The target is an MmcQ/YjbR family DNA-binding protein from Aeromicrobium. Its site is a mostly helical surface, rich in acidic side chains, with nonpolar patches and loops alongside.

Target sequence: MGTAMTWDDVEAFLLRFPDTEKSTSWGMPGVKTGGTLVAWWRDRDDSPGCLAFKVDRAELEALVEDPDTPYFTIEHFRKFDSNAVLVRPEDVDPAELREQLTEAWIVTAKVKVRKAWLAENGRDA

The starting design, a 65-residue minibinder: SPLDFEEILGMSNYEAMKVLRRGLRRFAGSEDASKRDIKRAASLYRTYIEHRDPEALRAAIAIMN

The two are predicted to dock like this:
């Protein structure tokens, strides 16, 4: 059985991407690219033990409205029209989570940075 | 292997999202893909995932295959 990713695992994974840095936002540890949050550890009463990460808005419903996915949203995110979703890392295969985190970085990165990365790495996705 | 219209049409939205997104990233990383075609494919992909429009799916596959 594969071991679920910890926040430290998520952080280390994302920091391998260009133009990324550690951050703290509202007391929550996170990773930014180009000054914008990609993912953060949102361990709050309405999302205990949860990882938050950015998604393409077109994909939001596919992720959170399908009852068979581990991804979900909360009233706080809906209220502010967030383009992020939540997951408990123990509910998702680490390989799948790495794919979602890669997409989180892609959708958040500055255009020039994302294009360069895709030209080098897109054929392997 | 090439993307298959009938196979993808039968997938859940989540599974279709994963398959098409992988295809789009592979296409976008190709040296032969024009900037115009990458933008069109991405737009059609988003239309399909958001609205399940079969014509958008067919057109997206045609570009990416």
């Amino acid at each position: 059985m594969g071991t679920a990713m910890t926040w430290d695992d998520v952080e280390a994974f994302l920091l391998r991407f260009p133009d990324t840095e550690k951050s703290t936002s509202w007391g929550m540890p996170g990773v930014k690219t180009g000054g914008t949050l990609v993912a953060w550890w949102r361990d709050r009463d309405d999302s205990p033990g949860c990882l938050a990460f950015k998604v393409d808005r077109a994909e939001l419903e596919a992720l959170v409205e399908d009852p068979d996915t581990p991804y979900f949203t909360i009233e706080h995110f809906r209220k502010f029209d967030s383009n992020a979703v939540l997951v408990r890392p123990e509910d998702v295969d680490p390989a799948e989570l790495r794919e979602q985190l890669t997409e989180a970085w892609i959708v958040t990165a500055k255009v020039k940075v994302r294009k360069a990365w895709l030209a080098e790495n897109g054929r392997d996705a | 292997s090439p993307l298959d219209f009938e196979e993808i049409l039968g997938m859940s939205n989540y599974e279709a999202m994963k398959v098409l997104r992988r295809g789009l990233r592979r296409f976008a990383g190709s040296e032969d893909a024009s900037k115009r075609d990458i933008k069109r494919a991405a737009s059609l992909y988003r239309t399909y995932i958001e609205h399940r429009d079969p014509e958008a799916l067919r057109a997206a596959i045609a570009i990416m295959n």

The binder meets the site with its second helix, which presents Tyr14, Met17, Arg21 and Arg25, and its third, which presents Tyr45, Arg46 and Ile49. All structures and binding changes here are computed predictions, not laboratory observations. Each step makes one edit to the running best, initially the starting design.

## Step 1: Arg25

Tyrosine in place of Arg25 leaves predicted binding about level. The arginine forms a salt bridge with target Glu103 and lies against Ile106 and Ala125. Tyrosine gives these up but hydrogen-bonds to Glu103 and rests against it, which may be a fair exchange. The edit is not kept.

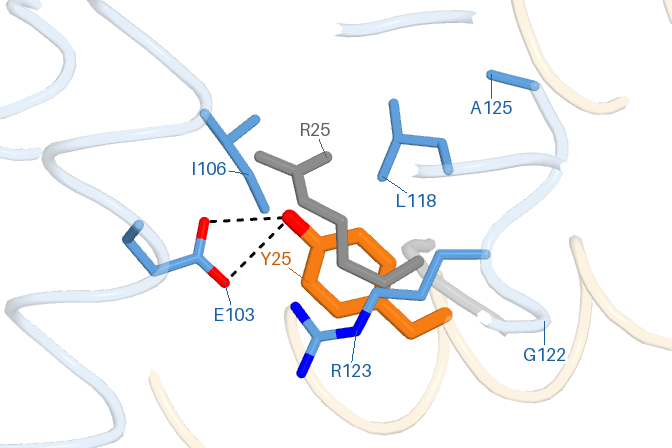
Tyrosine (orange) in place of binder Arg25 (gray), with target residues including Glu103, Ile106 and Ala125 in blue. In every panel, a dashed line is a polar contact in that particular model; only those that persist from model to model count as bonds in the text.

## Step 2: Tyr14

Glutamine in place of Tyr14 brings a large predicted loss and is dropped. The tyrosine, on the second helix, sits against target Leu63, Thr69 and Tyr71 and hydrogen-bonds to Glu96. The variant cannot be placed reliably, so the missing ring is only an inferred cause.

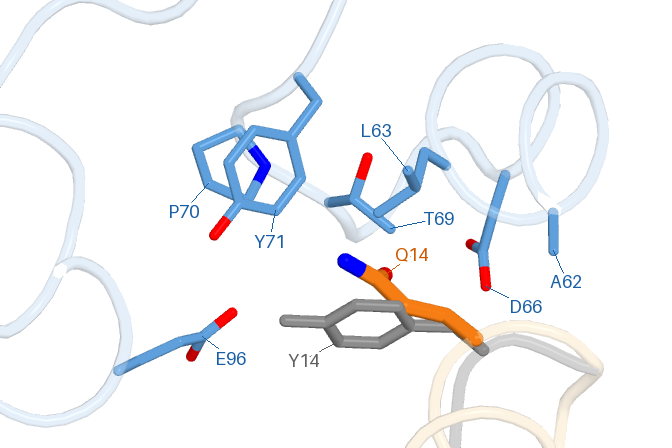
Glutamine in place of Tyr14, laid onto the earlier pose, with target Leu63, Thr69, Tyr71 and Glu96.

## Step 3: Arg21

With histidine in place of Arg21, the predicted loss is large. From the middle of the second helix, arginine makes salt bridges to target Glu59 and Glu103 and a hydrogen bond to Gln100. No trustworthy pose emerges for histidine, which is shorter, mostly neutral and probably unable to span the two acids. Arg21 stays.

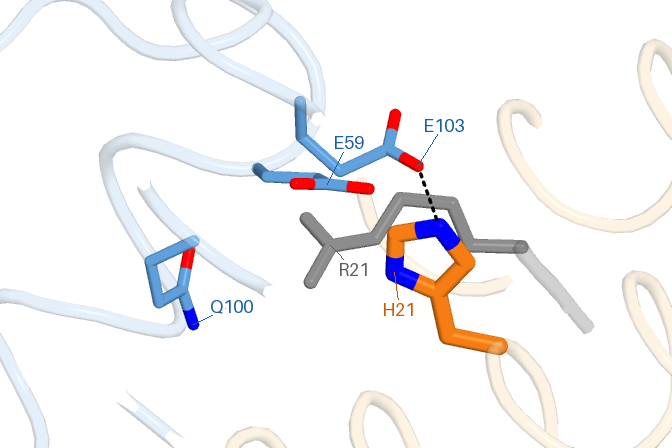
Histidine in place of Arg21, with target Glu59, Gln100 and Glu103.

## Step 4: Lys18

A large predicted loss follows from glutamate in place of Lys18. This second-helix lysine only grazes target Glu96, and the variant's placement is uncertain, so contacts alone do not explain the size. Repulsion from target Glu96 and Glu99 is a plausible cause. The edit is discarded.

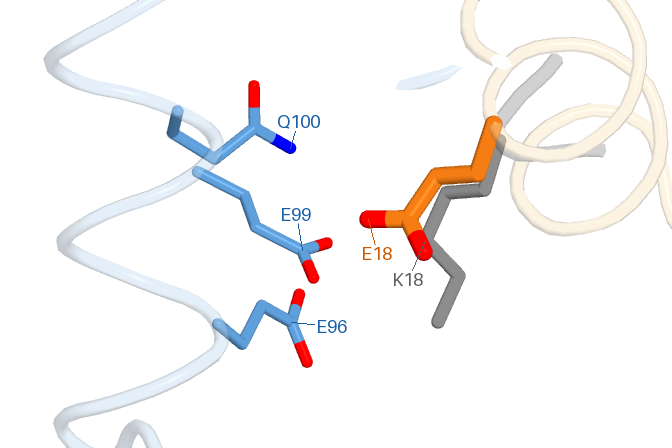
Glutamate in place of Lys18, laid onto the earlier pose, with target Glu96, Glu99 and Gln100.

## Step 5: Tyr14

Methionine in place of Tyr14 gives a large predicted loss, with no dependable pose, and is set aside. Although nonpolar, it offers no flat ring to target Leu63 and Tyr71 and no hydroxyl to Glu96. Together with step 2, this suggests that neither polarity nor hydrophobicity alone replaces tyrosine.

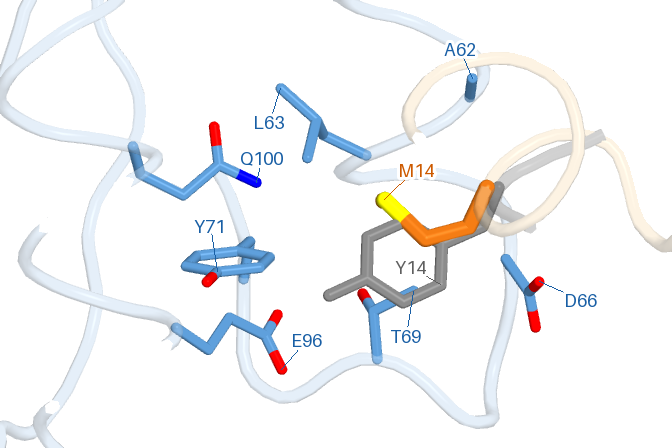
Methionine in place of Tyr14, laid onto the earlier pose, with target Leu63, Tyr71 and Glu96.

## Step 6: Arg25

Proline in place of Arg25 comes out as a predicted loss and is not kept. Proline cannot form the salt bridge to target Glu103, and the variant's binding mode is unresolved. Since tyrosine is tolerated, the likelier causes are the lack of any polar partner for that acid and proline's tendency to distort a helix.

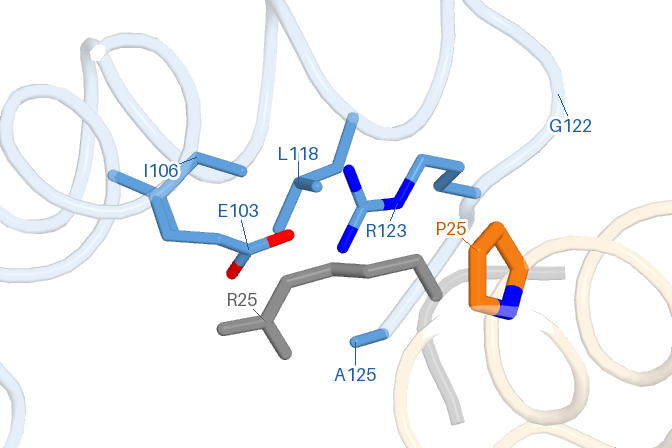
Proline in place of Arg25, with target Glu103, Ile106 and Ala125.

## Step 7: Arg21

Glutamate in place of Arg21 produces a large predicted loss. The model settles on no convincing arrangement, but an acid would be expected to repel target Glu59 and Glu103, both of which pair with the arginine. The running best is unchanged.

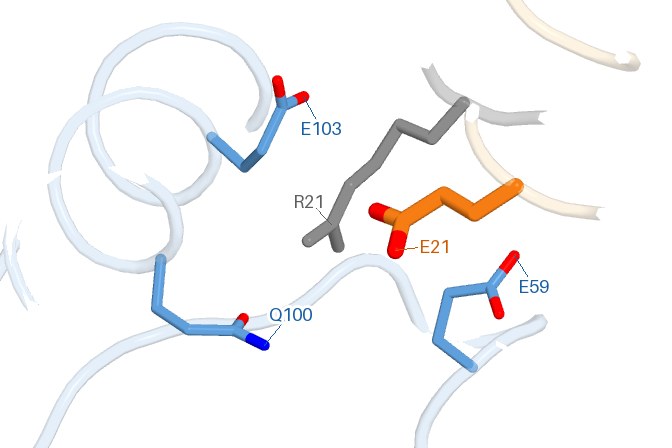
Glutamate in place of Arg21, with target Glu59, Gln100 and Glu103.

## Step 8: Gly29

Tyrosine in place of Gly29 makes little predicted difference. Glycine, late in the second helix, hydrogen-bonds through its backbone to target Arg123. The new ring lies against target Leu118, Ala119, Gly122 and Arg123, while binder Arg25 and Arg46 lose their packing against target Ile106 and Asp56, respectively. These changes may cancel, and glycine stays.

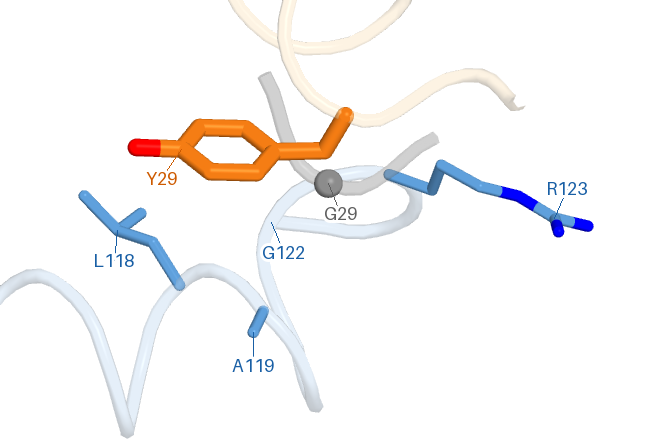
Tyrosine in place of Gly29, with target Leu118, Ala119, Gly122 and Arg123.

## Step 9: Arg21

For tyrosine in place of Arg21, the model predicts a large loss and finds no reliable pose. Tyrosine can donate a hydrogen bond but cannot form salt bridges with target Glu59 and Glu103. The swap tolerated at binder position 25 is thus rejected here, where a long, positive side chain seems necessary.

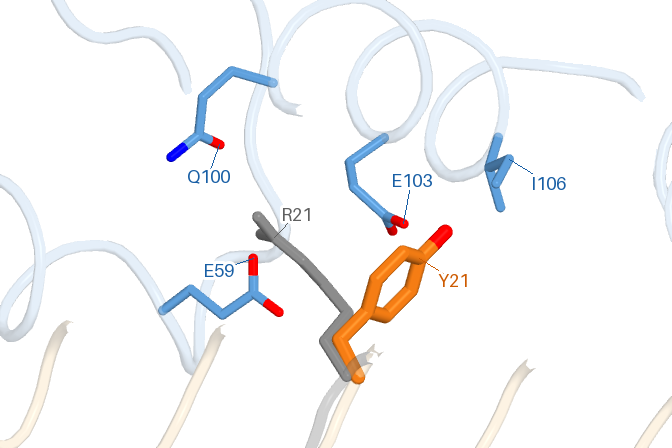
Tyrosine in place of Arg21, laid onto the earlier pose, with target Glu59, Gln100 and Glu103.

## Step 10: Asn13

Histidine in place of Asn13 brings a large predicted gain, and the variant becomes the running best. Early in the second helix, asparagine touches target Ala62. Histidine reaches both Ala62 and Glu61, and binder Met17 now also meets Ala62. The ring may cover this edge of the site more snugly, though the contact changes are modest for so large an effect.

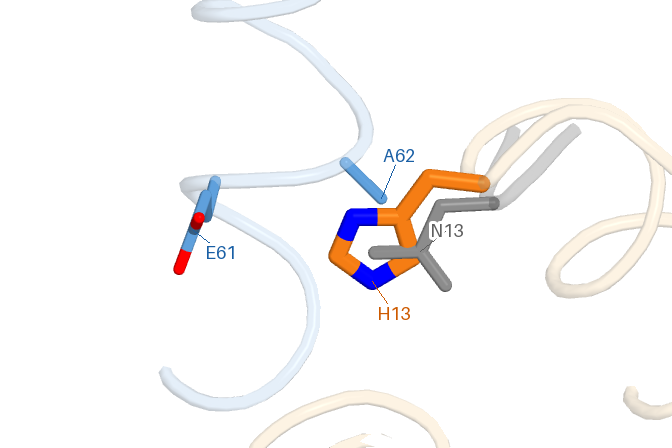
Histidine in place of Asn13, with target Glu61 and Ala62.

## Step 11: Lys35

Glutamate in place of Lys35 gives a predicted gain and is carried forward with His13. The lysine, on the third helix, has no lasting contact with the target, whereas glutamate lies against target Lys115 and forms a salt bridge with it. Matching this local positive charge probably explains the gain.

Elsewhere, binder Tyr14 adds a hydrogen bond to target Tyr71, and binder Arg25 adds one to the backbone of target Glu99. The contacts gained in step 10 disappear, so they may not be the whole reason for histidine's benefit.

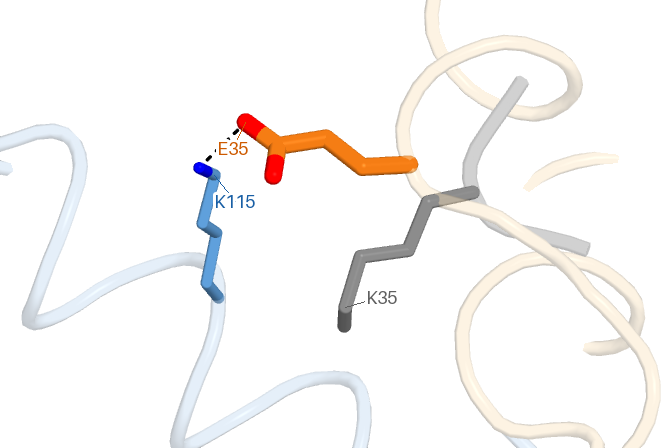
Glutamate in place of Lys35, with target Lys115.

## Step 12: Ala28

Lysine in place of Ala28 leads to a predicted loss and is dropped. Either side chain touches target Leu118 from the second helix, but the neighbours rearrange. Binder Arg25 loses its contacts with target Leu118 and the Glu99 backbone, and binder Arg26 trades its backbone bond to target Gly122 for contacts with Ala125. The long, positive side chain may unsettle this corner.

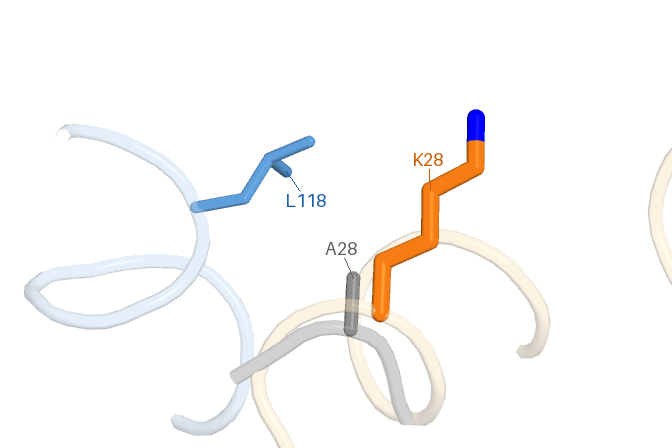
Lysine in place of Ala28, with target Leu118.

## Step 13: Arg25

With glutamate in place of Arg25, a large loss is predicted. In the running best, arginine pairs with target Glu99 and Glu103 and nestles among residues including Thr102, Ile106 and Leu118. Glutamate instead puts negative charge beside Glu103, and the binder shifts, with even its Tyr14 losing the hydrogen bond to target Tyr71. Repulsion likely drives the movement. Arg25 stays.

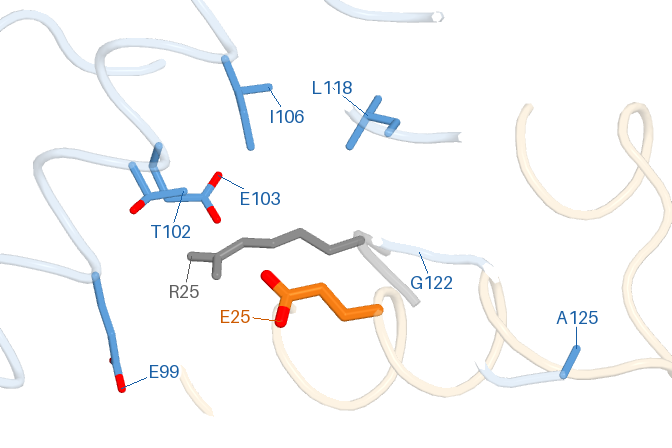
Glutamate in place of Arg25, with target Glu99, Thr102, Glu103 and Ile106.

## Step 14: Ala28

Aspartate in place of Ala28 is about neutral in the prediction and is not adopted. Contact with target Leu118 persists. Binder His13 and Met17 regain their step 10 contacts, while the losses include a salt bridge that binder Lys18 now makes with target Glu96 in the running best. Compared with step 12, a short or acidic side chain seems easier to accommodate.

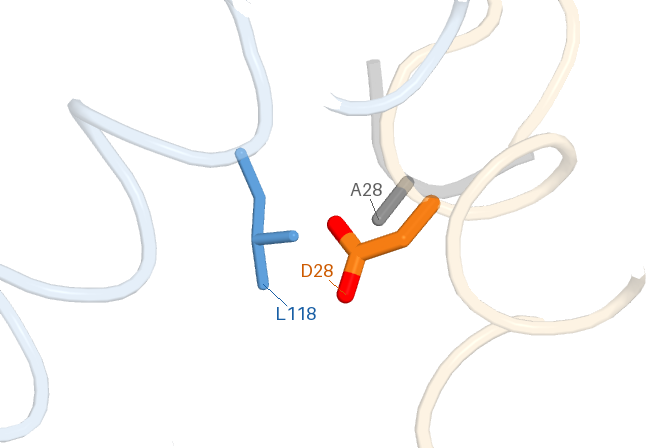
Aspartate in place of Ala28, with target Leu118.

## Step 15: Tyr45

Valine in place of Tyr45 causes a large predicted loss and is discarded. Tyrosine extends from the third helix to rest against target Glu59 and hydrogen-bond with it. Valine keeps no consistent contact, presumably because it is too short and lacks a hydroxyl. Binder Lys39 also comes close to target Lys115, which may add repulsion.

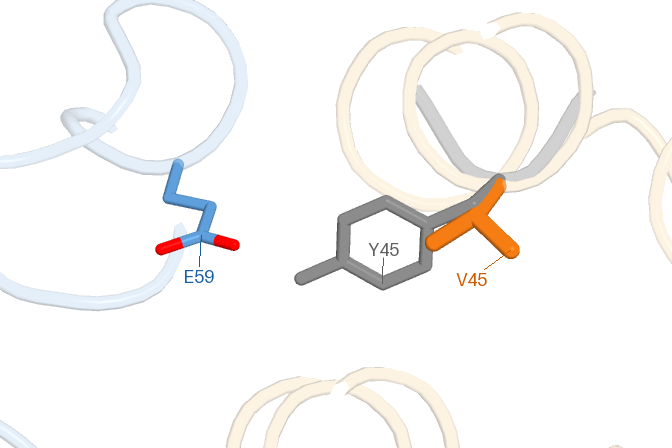
Valine in place of Tyr45, with target Glu59.

## Step 16: Arg26

Predicted binding holds steady with histidine in place of Arg26. Both residues, on the second helix, make a backbone-to-backbone hydrogen bond with target Gly122 and lean on Arg123. Histidine adds a bond to the Arg123 backbone without evident benefit, suggesting that this position works mainly through its main chain. The running best stands.

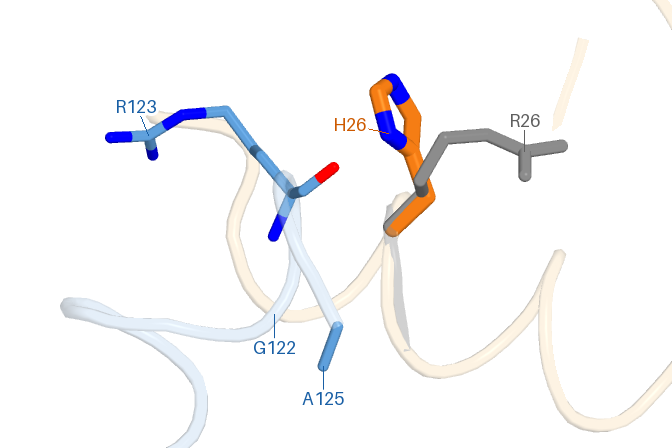
Histidine in place of Arg26, with target Gly122, Arg123 and Ala125.

## What the predictions favor

The best design carries histidine in place of Asn13 and glutamate in place of Lys35, a large predicted gain over the start.

Final sequence: SPLDFEEILGMSHYEAMKVLRRGLRRFAGSEDASERDIKRAASLYRTYIEHRDPEALRAAIAIMN

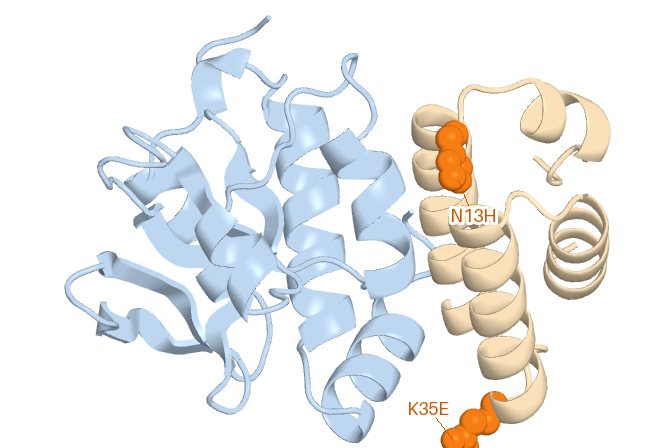
The final complex, with the target pale blue, the binder pale orange and the changed side chains, His13 and Glu35, as orange spheres.

The predictions favor a positive centre flanked by tyrosines. Binder Arg21 engages target Glu59, Gln100 and Glu103, and binder Lys18 pairs with target Glu96. Binder position 25 appears to need a hydrogen-bond donor that reaches target Glu103, whether arginine or, in the starting design, tyrosine. Binder Tyr14 supplies a ring and hydroxyl to the patch around target Leu63, Tyr71 and Glu96, as binder Tyr45 does to target Glu59.

At the edges, the predictions favor histidine at binder position 13 and an acid at 35, facing target Lys115. Binder positions 26 and 29 accept the rings tried without benefit. The changes to avoid in the binder are acids at 18, 21 or 25, neutral rings at 21, proline at 25, lysine at 28 and removal of either flanking tyrosine.